# Nanobody mutations against an AbrB/MazE/SpoVT family protein

The target is an AbrB/MazE/SpoVT family DNA-binding domain-containing protein from Oceanobacillus.

Target sequence: MKCETITLPNKRDQLTNTGIICKLNKRMTITIPKKIRKRLSLMAGDEVAISMIAKSNELIIRKVIEDTLDNKMIINEKGAIRIPIELRRFLSLENGDLFLLNLKDHGPFISLKKLSK

Starting nanobody, numbered sequentially rather than by an antibody scheme: QVQLVESGGGVVQTGDSLMLSCTVSGHIPSTNYVGWFRQTPRKQREFVAAIKWSDGSTIYGNSVKGRFTVSRDNAKNMVYLRMNSLKPEDTAVYFCAVDENQEDGDDTTIEFAYWGQGTQVTVSS

Predicted starting complex, target first:
Amino acid sequence: MKCETITLPNKRDQLTNTGIICKLNKRMTITIPKKIRKRLSLMAGDEVAISMIAKSNELIIRKVIEDTLDNKMIINEKGAIRIPIELRRFLSLENGDLFLLNLKDHGPFISLKKLSK
Amino acid sequence: QVQLVESGGGVVQTGDSLMLSCTVSGHIPSTNYVGWFRQTPRKQREFVAAIKWSDGSTIYGNSVKGRFTVSRDNAKNMVYLRMNSLKPEDTAVYFCAVDENQEDGDDTTIEFAYWGQGTQVTVSS
């Protein structure tokens, strides 16, 4: 049995600023832009894992390749991902909330950092 | 084509205030945002603030909320960043940016595409 669960980001996270801000809509979904989906090979119907870094108001999204205990969501036909209710409650998310989209570790992870009004 | 010129940078002391200006030449569509980003030598570029051209609604990065205020003057094609209670960690090159006009009304993303050359702000302790 091989375990590939380790490889967590470390003391110094590598973030790539994309200059993209995403908006949470009334259905509590966020759409990942097409150019980001192409870069990460994300397709409609793919599973993504969503986790949270509460200290930084940050959601981490990655493609599911193996079993995980993280919340799993499906990318819909428009490239949108619904945010799980527990994460919405922890971050007090509302329709219209904005997130700065960055790529972590040269692109295998999407970082969505909640912005303030 | 859009051109952006930042001004107002300088050297100040901790606790001081400073105002940056961004002059935007060219047409800014009403649905667009003008934003401020900052870059330090050791860290990736950080989002600071943005303002929607049409209605003046604002967005702030968490590290600057409560201390910085973004505003605009549509008649002068200018956007401002007022920085109060400055800290050494605010030291950076500040860039003005405008997002790319989105085709056909999809407002789910804001993609900043046009950038100025930047203005240096240095906050001494």

All structures and binding effects described here are computed, and none is measured.

## CDR2 and the surrounding loops

The first candidate is I59N+N101P. In the starting binder, I59 of CDR2 rests against target L98 and L115, while N101 of CDR3 has no lasting contact with the target. Judged against the start, its predicted hold is firmer, and it becomes the current lead. N59 keeps the same neighbors, and the binder shifts so that its I110 reaches target L98. P101 makes no lasting contact either; proline may help by stiffening CDR3, but neither mutation is tested alone.

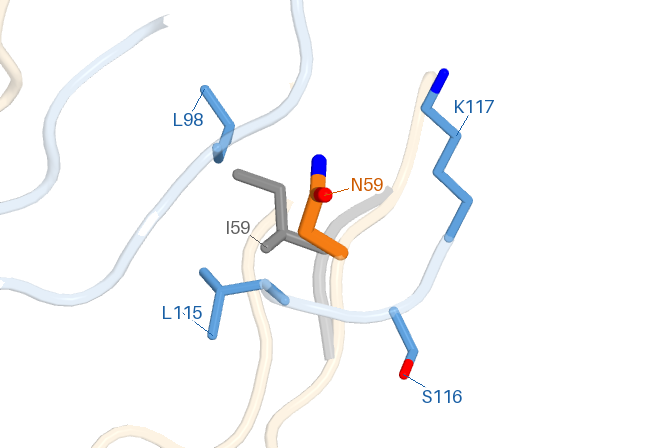
I59N near target L98 and L115, with the earlier binder overlaid on the new pose; the old side chain is gray, the new one orange and the target blue. In every panel, a dashed line is a polar contact in that particular model; some don't hold up in repeat predictions, and the text doesn't count them.

Y33L+T109D alters Y33 in CDR1, which touches target L98, and T109 in CDR3, which lies against target C22 and P33. As a variant of the current lead, it is predicted to be a much weaker binder. No reliable pose emerges. Losing an aromatic ring or placing a charge beside nonpolar residues could each be responsible.

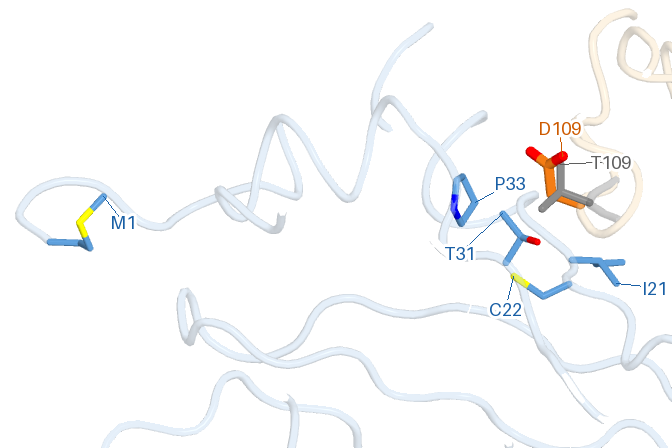
T109D with target C22, T31 and P33.

N59I+I110L changes N59, next to target L98 and L115, and I110 of CDR3, which forms a backbone hydrogen bond with target I21 and touches both I21 and L98. If these mutations were made, binding would probably be severely compromised. The binder's placement becomes uncertain. Since isoleucine at 59 is simply the starting residue, suspicion falls on I110L, which moves the side chain's branch point away from the backbone.

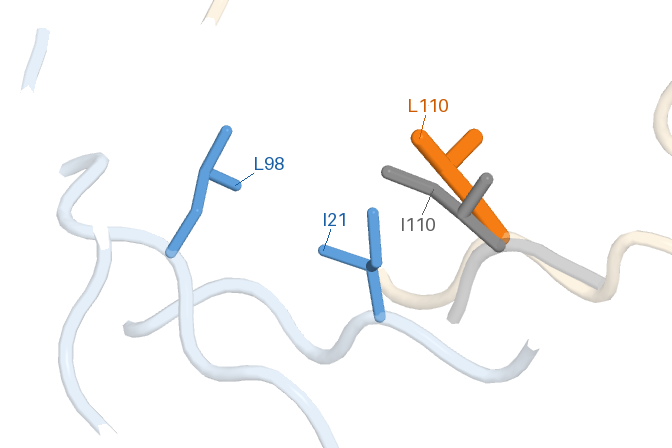
I110L with target I21 and L98.

N59Y+T108V again replaces the neighbor of target L98 and L115, along with T108 of CDR3, whose backbone hydrogen-bonds to that of target K23. In the predictions the pair appears neutral, and it is not kept. In a shifted pose, Y59 also reaches target K117 and binder D107 hydrogen-bonds to target T31, but V108 only grazes K23. Gains and losses may cancel.

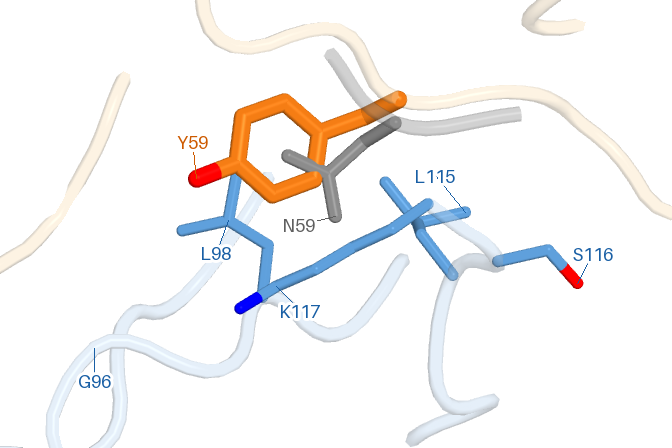
N59Y with target L98, L115 and K117.

## The charged contacts and CDR2

E111W replaces a CDR3 glutamate that touches target I20 and forms a salt bridge with target K35. This candidate is expected to bind more loosely than the current lead. The binder shifts and W111 spreads over I20, P33 and K35, but the added surface apparently cannot make up for the lost charge pair.

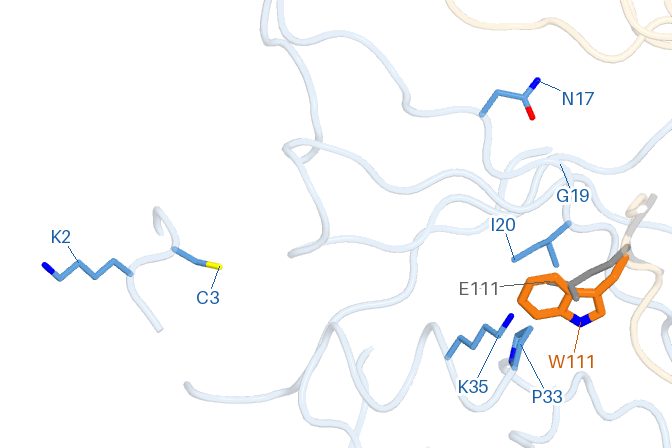
E111W with target I20, P33 and K35.

N59I+E111D restores the starting residue beside target L98 and L115 and shortens the acid that pairs with target K35. Its modelled grip is firmer, so it becomes the current lead. D111 preserves the salt bridge and the I20 contact, while I59 touches only L98. The pose shifts: framework residues Q44, R45 and N62 gain contacts with target T16, N17 and K114, respectively, and binder Y60 loses its hold on target S116 and K117. A shorter acid may draw the loop closer, although the credit cannot be divided between the mutations.

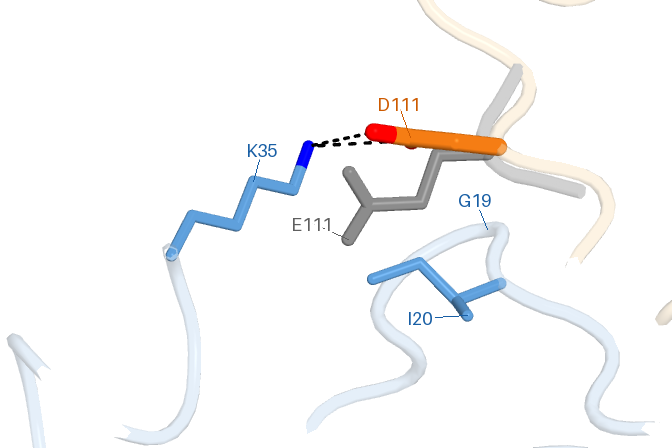
E111D with target I20 and K35, the earlier binder overlaid on the new pose.

I59L exchanges the CDR2 residue touching target L98 for its isomer. The result is predicted to be a far weaker binder than the current lead. L59 still meets L98, but binder N62 loses its contact with target L115, and binder K65 its hydrogen bond to target S116. Leucine may disturb this neighboring patch, yet the contacts do not explain so large a drop at a position that accommodates asparagine and tyrosine in other candidates.

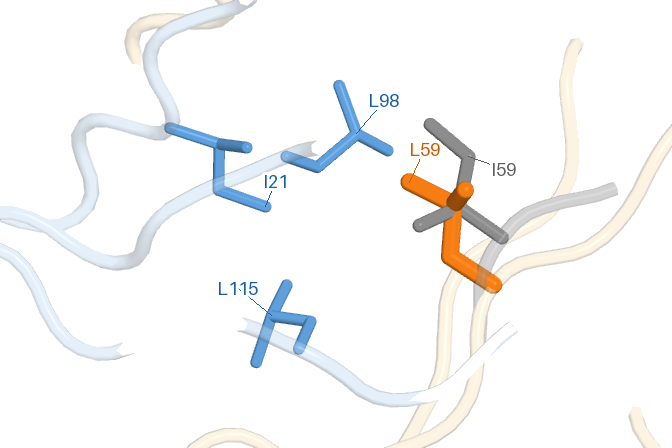
I59L with target I21, L98 and L115.

D107G removes a CDR3 side chain that forms a salt bridge with target K23. With this mutation, binding would probably suffer. G107 has no lasting contact, though binder T108 now leans on K23. The cost may come from losing a polar partner for the lysine, from the flexibility of glycine, or both.

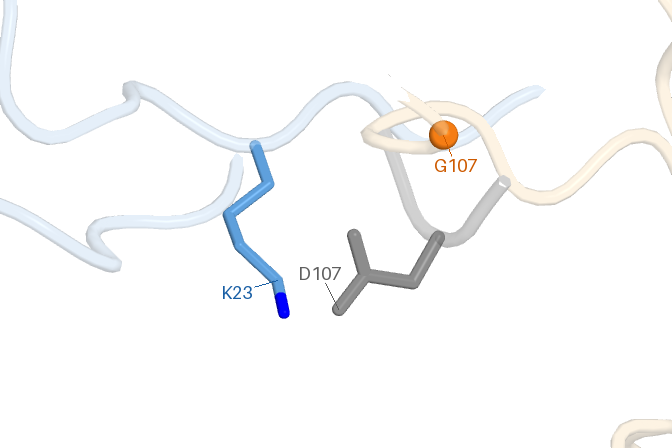
D107G with target K23.

D111L puts a nonpolar side chain of similar size in place of the aspartate that contacts target I20 and K35. In the calculations it appears to compromise binding heavily. L111 keeps I20 but loses the salt bridge, and the binder shifts, rearranging its contacts with target S116. Together with E111W, this suggests that the position needs a negative charge.

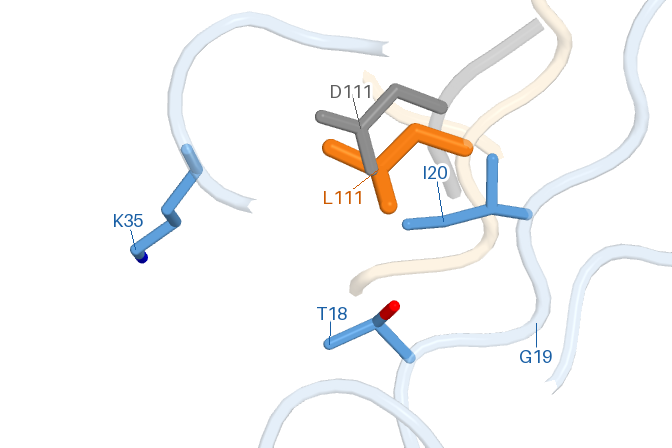
D111L with target I20 and K35.

## CDR3 along the target's G19 to K23 stretch

F112W enlarges a CDR3 residue that lies on target G19 and bonds to it backbone to backbone. This candidate is predicted to bind much more tightly and becomes the current lead. W112 still covers G19, but the hydrogen bond now comes from its side chain. Binder Q44 moves from resting on target L15 to N17, and binder I59 gains target I21. Glycine leaves the target's backbone exposed, which plausibly suits a broad ring carrying its own hydrogen-bond donor.

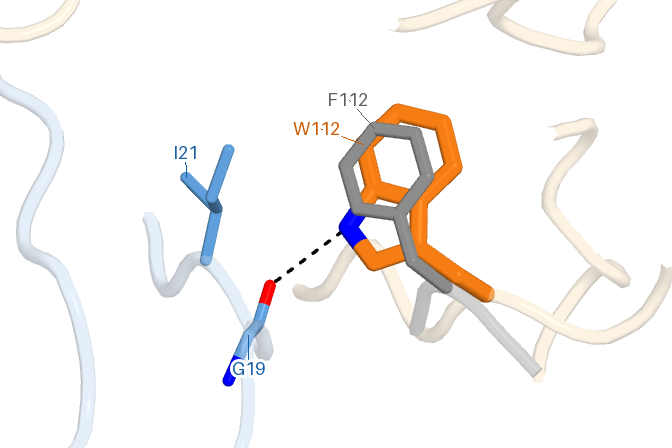
F112W with target G19 and I21.

D99L+I110L changes D99 of CDR3, which has no lasting target contact, and I110, which both touches and hydrogen-bonds to target I21. Compared with the current lead, its computed hold is far looser. L110 keeps those interactions and L99 also reaches I21, but the pose shifts and binder F37, Q44 and I59 lose contacts with target G19, N17 and I21, respectively. Either leucine could be unseating the binder, and I110L is common to this and an earlier steep drop.

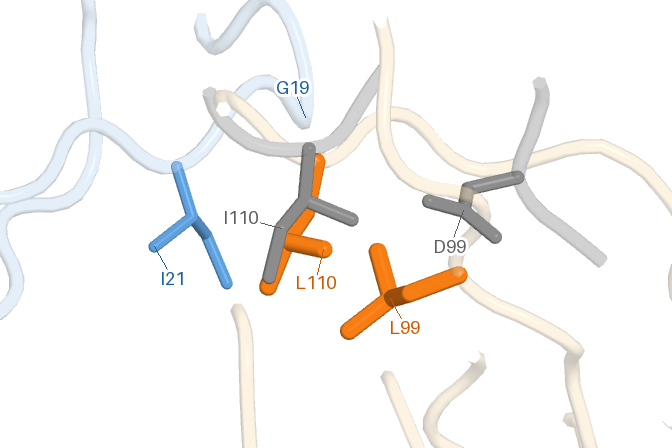
D99L+I110L with target G19 and I21.

E103G+D107N alters E103 of CDR3, which makes no lasting contact, and D107, the salt-bridge partner of target K23. The variant is predicted to be about as effective a binder as the current lead, and it is not adopted. G103 stays clear of the target and N107 only brushes K23, while binder Y60 gains a backbone hydrogen bond with target S116. The salt bridge thus seems dispensable here, so the cost of D107G may owe more to glycine than to lost charge, unless E103G compensates.

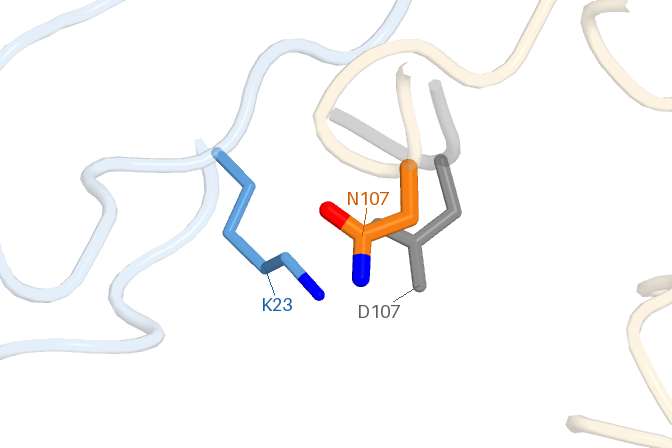
D107N with target K23.

I110L+W112F changes the residues lying on target I21 and G19. Were both mutations made, binding would probably be greatly impaired. L110 retains its I21 interactions, and F112 bonds to the G19 backbone and touches I21. The binder shifts, however, and its Q44 loses hydrogen bonds to target L15 and N17. Undoing F112W could account for much of the decline, leaving the share of I110L unclear.

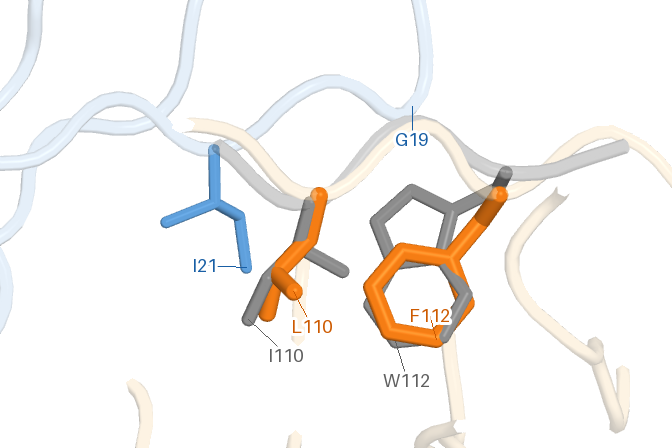
I110L+W112F with target G19 and I21, the earlier binder overlaid on the new pose.

T108W+W112R replaces T108, backbone-bonded to target K23, and the tryptophan covering target G19. The modelling points to a large loss of binding. It yields no dependable arrangement of the complex. Tryptophan may be too bulky at 108, and arginine may be a poor substitute for the ring at 112, but the two effects are not separated.

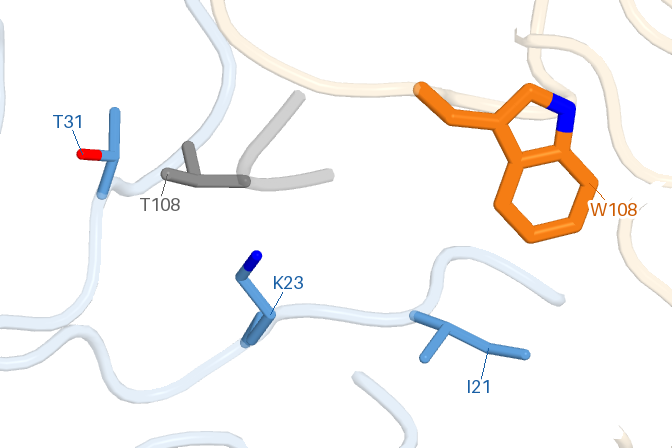
T108W with target I21, K23 and T31, the variant overlaid on the earlier design's pose.

## The patch around target C22 and P33

T109I replaces the CDR3 threonine resting on target C22 and P33. It is expected to bind much like the current lead, which stays in place. I109 keeps P33 and trades C22 for target T31. Both side chains branch next to the backbone, and the threonine hydroxyl seems not to be essential.

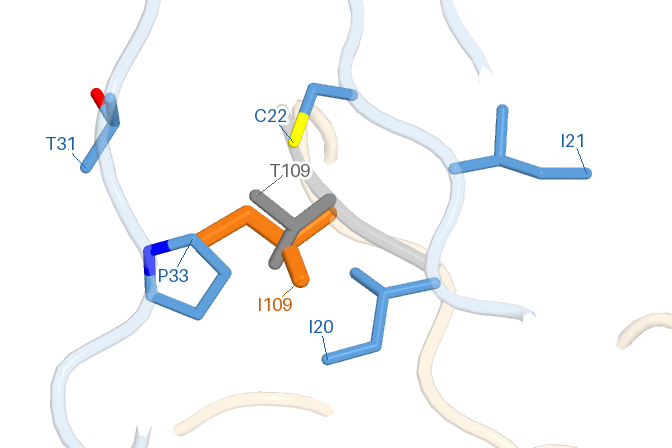
T109I with target C22, T31 and P33.

T109F+D111F puts aromatic rings in place of T109, beside target C22 and P33, and D111, beside target I20 and K35. Against the current lead, its predicted hold is much looser. F109 adds target I20 and T31, and F111 touches target L15 and I20, but the salt bridge is gone and the shifted binder loses its Q44 hydrogen bonds. Given D111L, the missing acid is a sufficient explanation, so F109 cannot be judged separately.

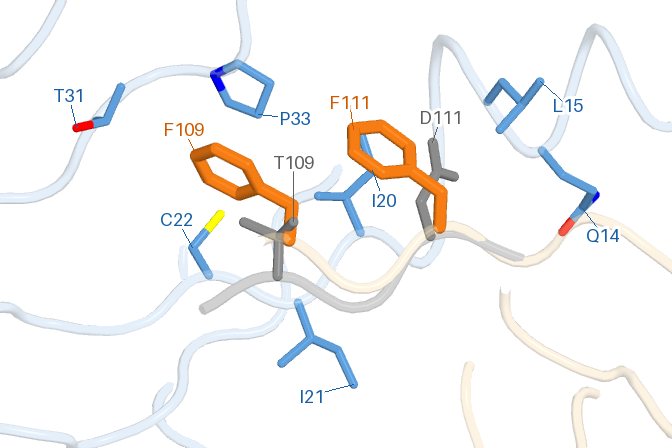
T109F+D111F with target L15, I20, C22 and P33, the earlier binder overlaid on the new pose.

T109P+I110V changes the residue against target C22 and P33 and trims the one against target I21. The candidate is modelled as a weaker binder and is not kept. P109 adds target T31 and V110 preserves the I21 interactions, but binder T108 loses its backbone hydrogen bond with target K23. Proline may distort this strand-like pairing, and the smaller valine may also contribute.

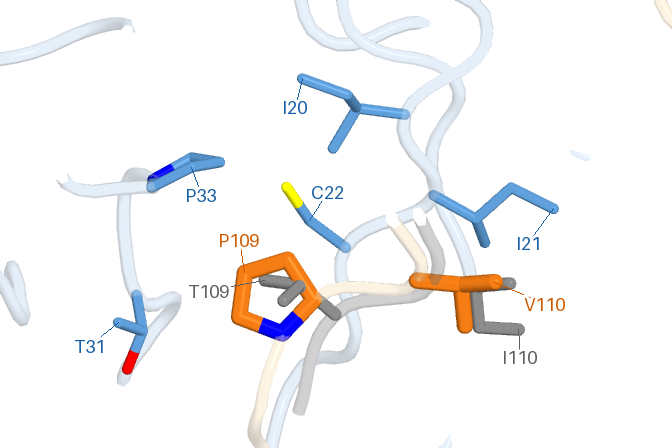
T109P+I110V with target I21, C22, T31 and P33.

## What the target favors

The best design overall carries N101P+E111D+F112W, with position 59 back at isoleucine. It is predicted to bind far better than the starting nanobody, and its interface is modelled with confidence.

Final sequence: QVQLVESGGGVVQTGDSLMLSCTVSGHIPSTNYVGWFRQTPRKQREFVAAIKWSDGSTIYGNSVKGRFTVSRDNAKNMVYLRMNSLKPEDTAVYFCAVDEPQEDGDDTTIDWAYWGQGTQVTVSS

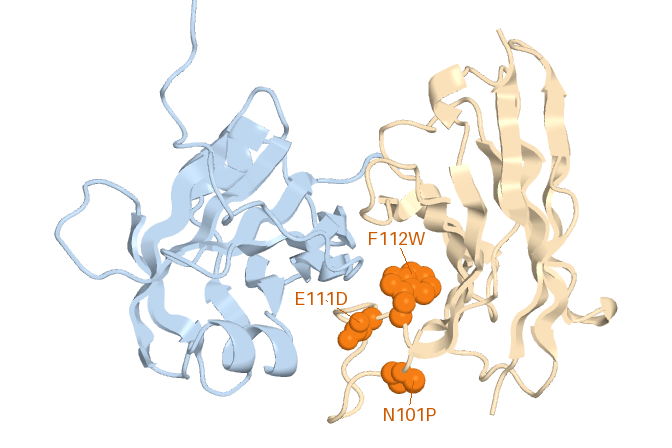
The final complex, with the target pale blue, the binder pale orange and the side chains that differ from the start as orange spheres.

The predictions favor a CDR3 that runs along target G19 to K23, with backbone hydrogen bonds from binder positions 108 and 110. The clearest preferences are tryptophan at 112, over target G19, and an acid at 111, facing target K35; the best design uses aspartate. Isoleucine is the safest choice at 110, against target I21, since every candidate replacing it is predicted to bind less well, though always alongside another mutation. Position 109 accepts threonine or isoleucine, and 107 appears to accept aspartate or asparagine. Proline at 101 is retained without proof of its own benefit.

Outside CDR3, binder I59 and F47 provide nonpolar contact with target I21 and with L98 and L100, respectively. Framework Q44 and R45 hydrogen-bond to the target loop at L15 to N17, and N62 to target K114 and S116.

The predictions argue against nonpolar residues at 111, leucine at 59 and glycine at 107. Less certainly, because they appear only in pairs, they disfavor leucine at 33, 99 or 110, tryptophan at 108, aspartate or proline at 109, and arginine at 112. Extra hydrophobic contact does not appear to pay when it costs the K35 salt bridge or the backbone pairing.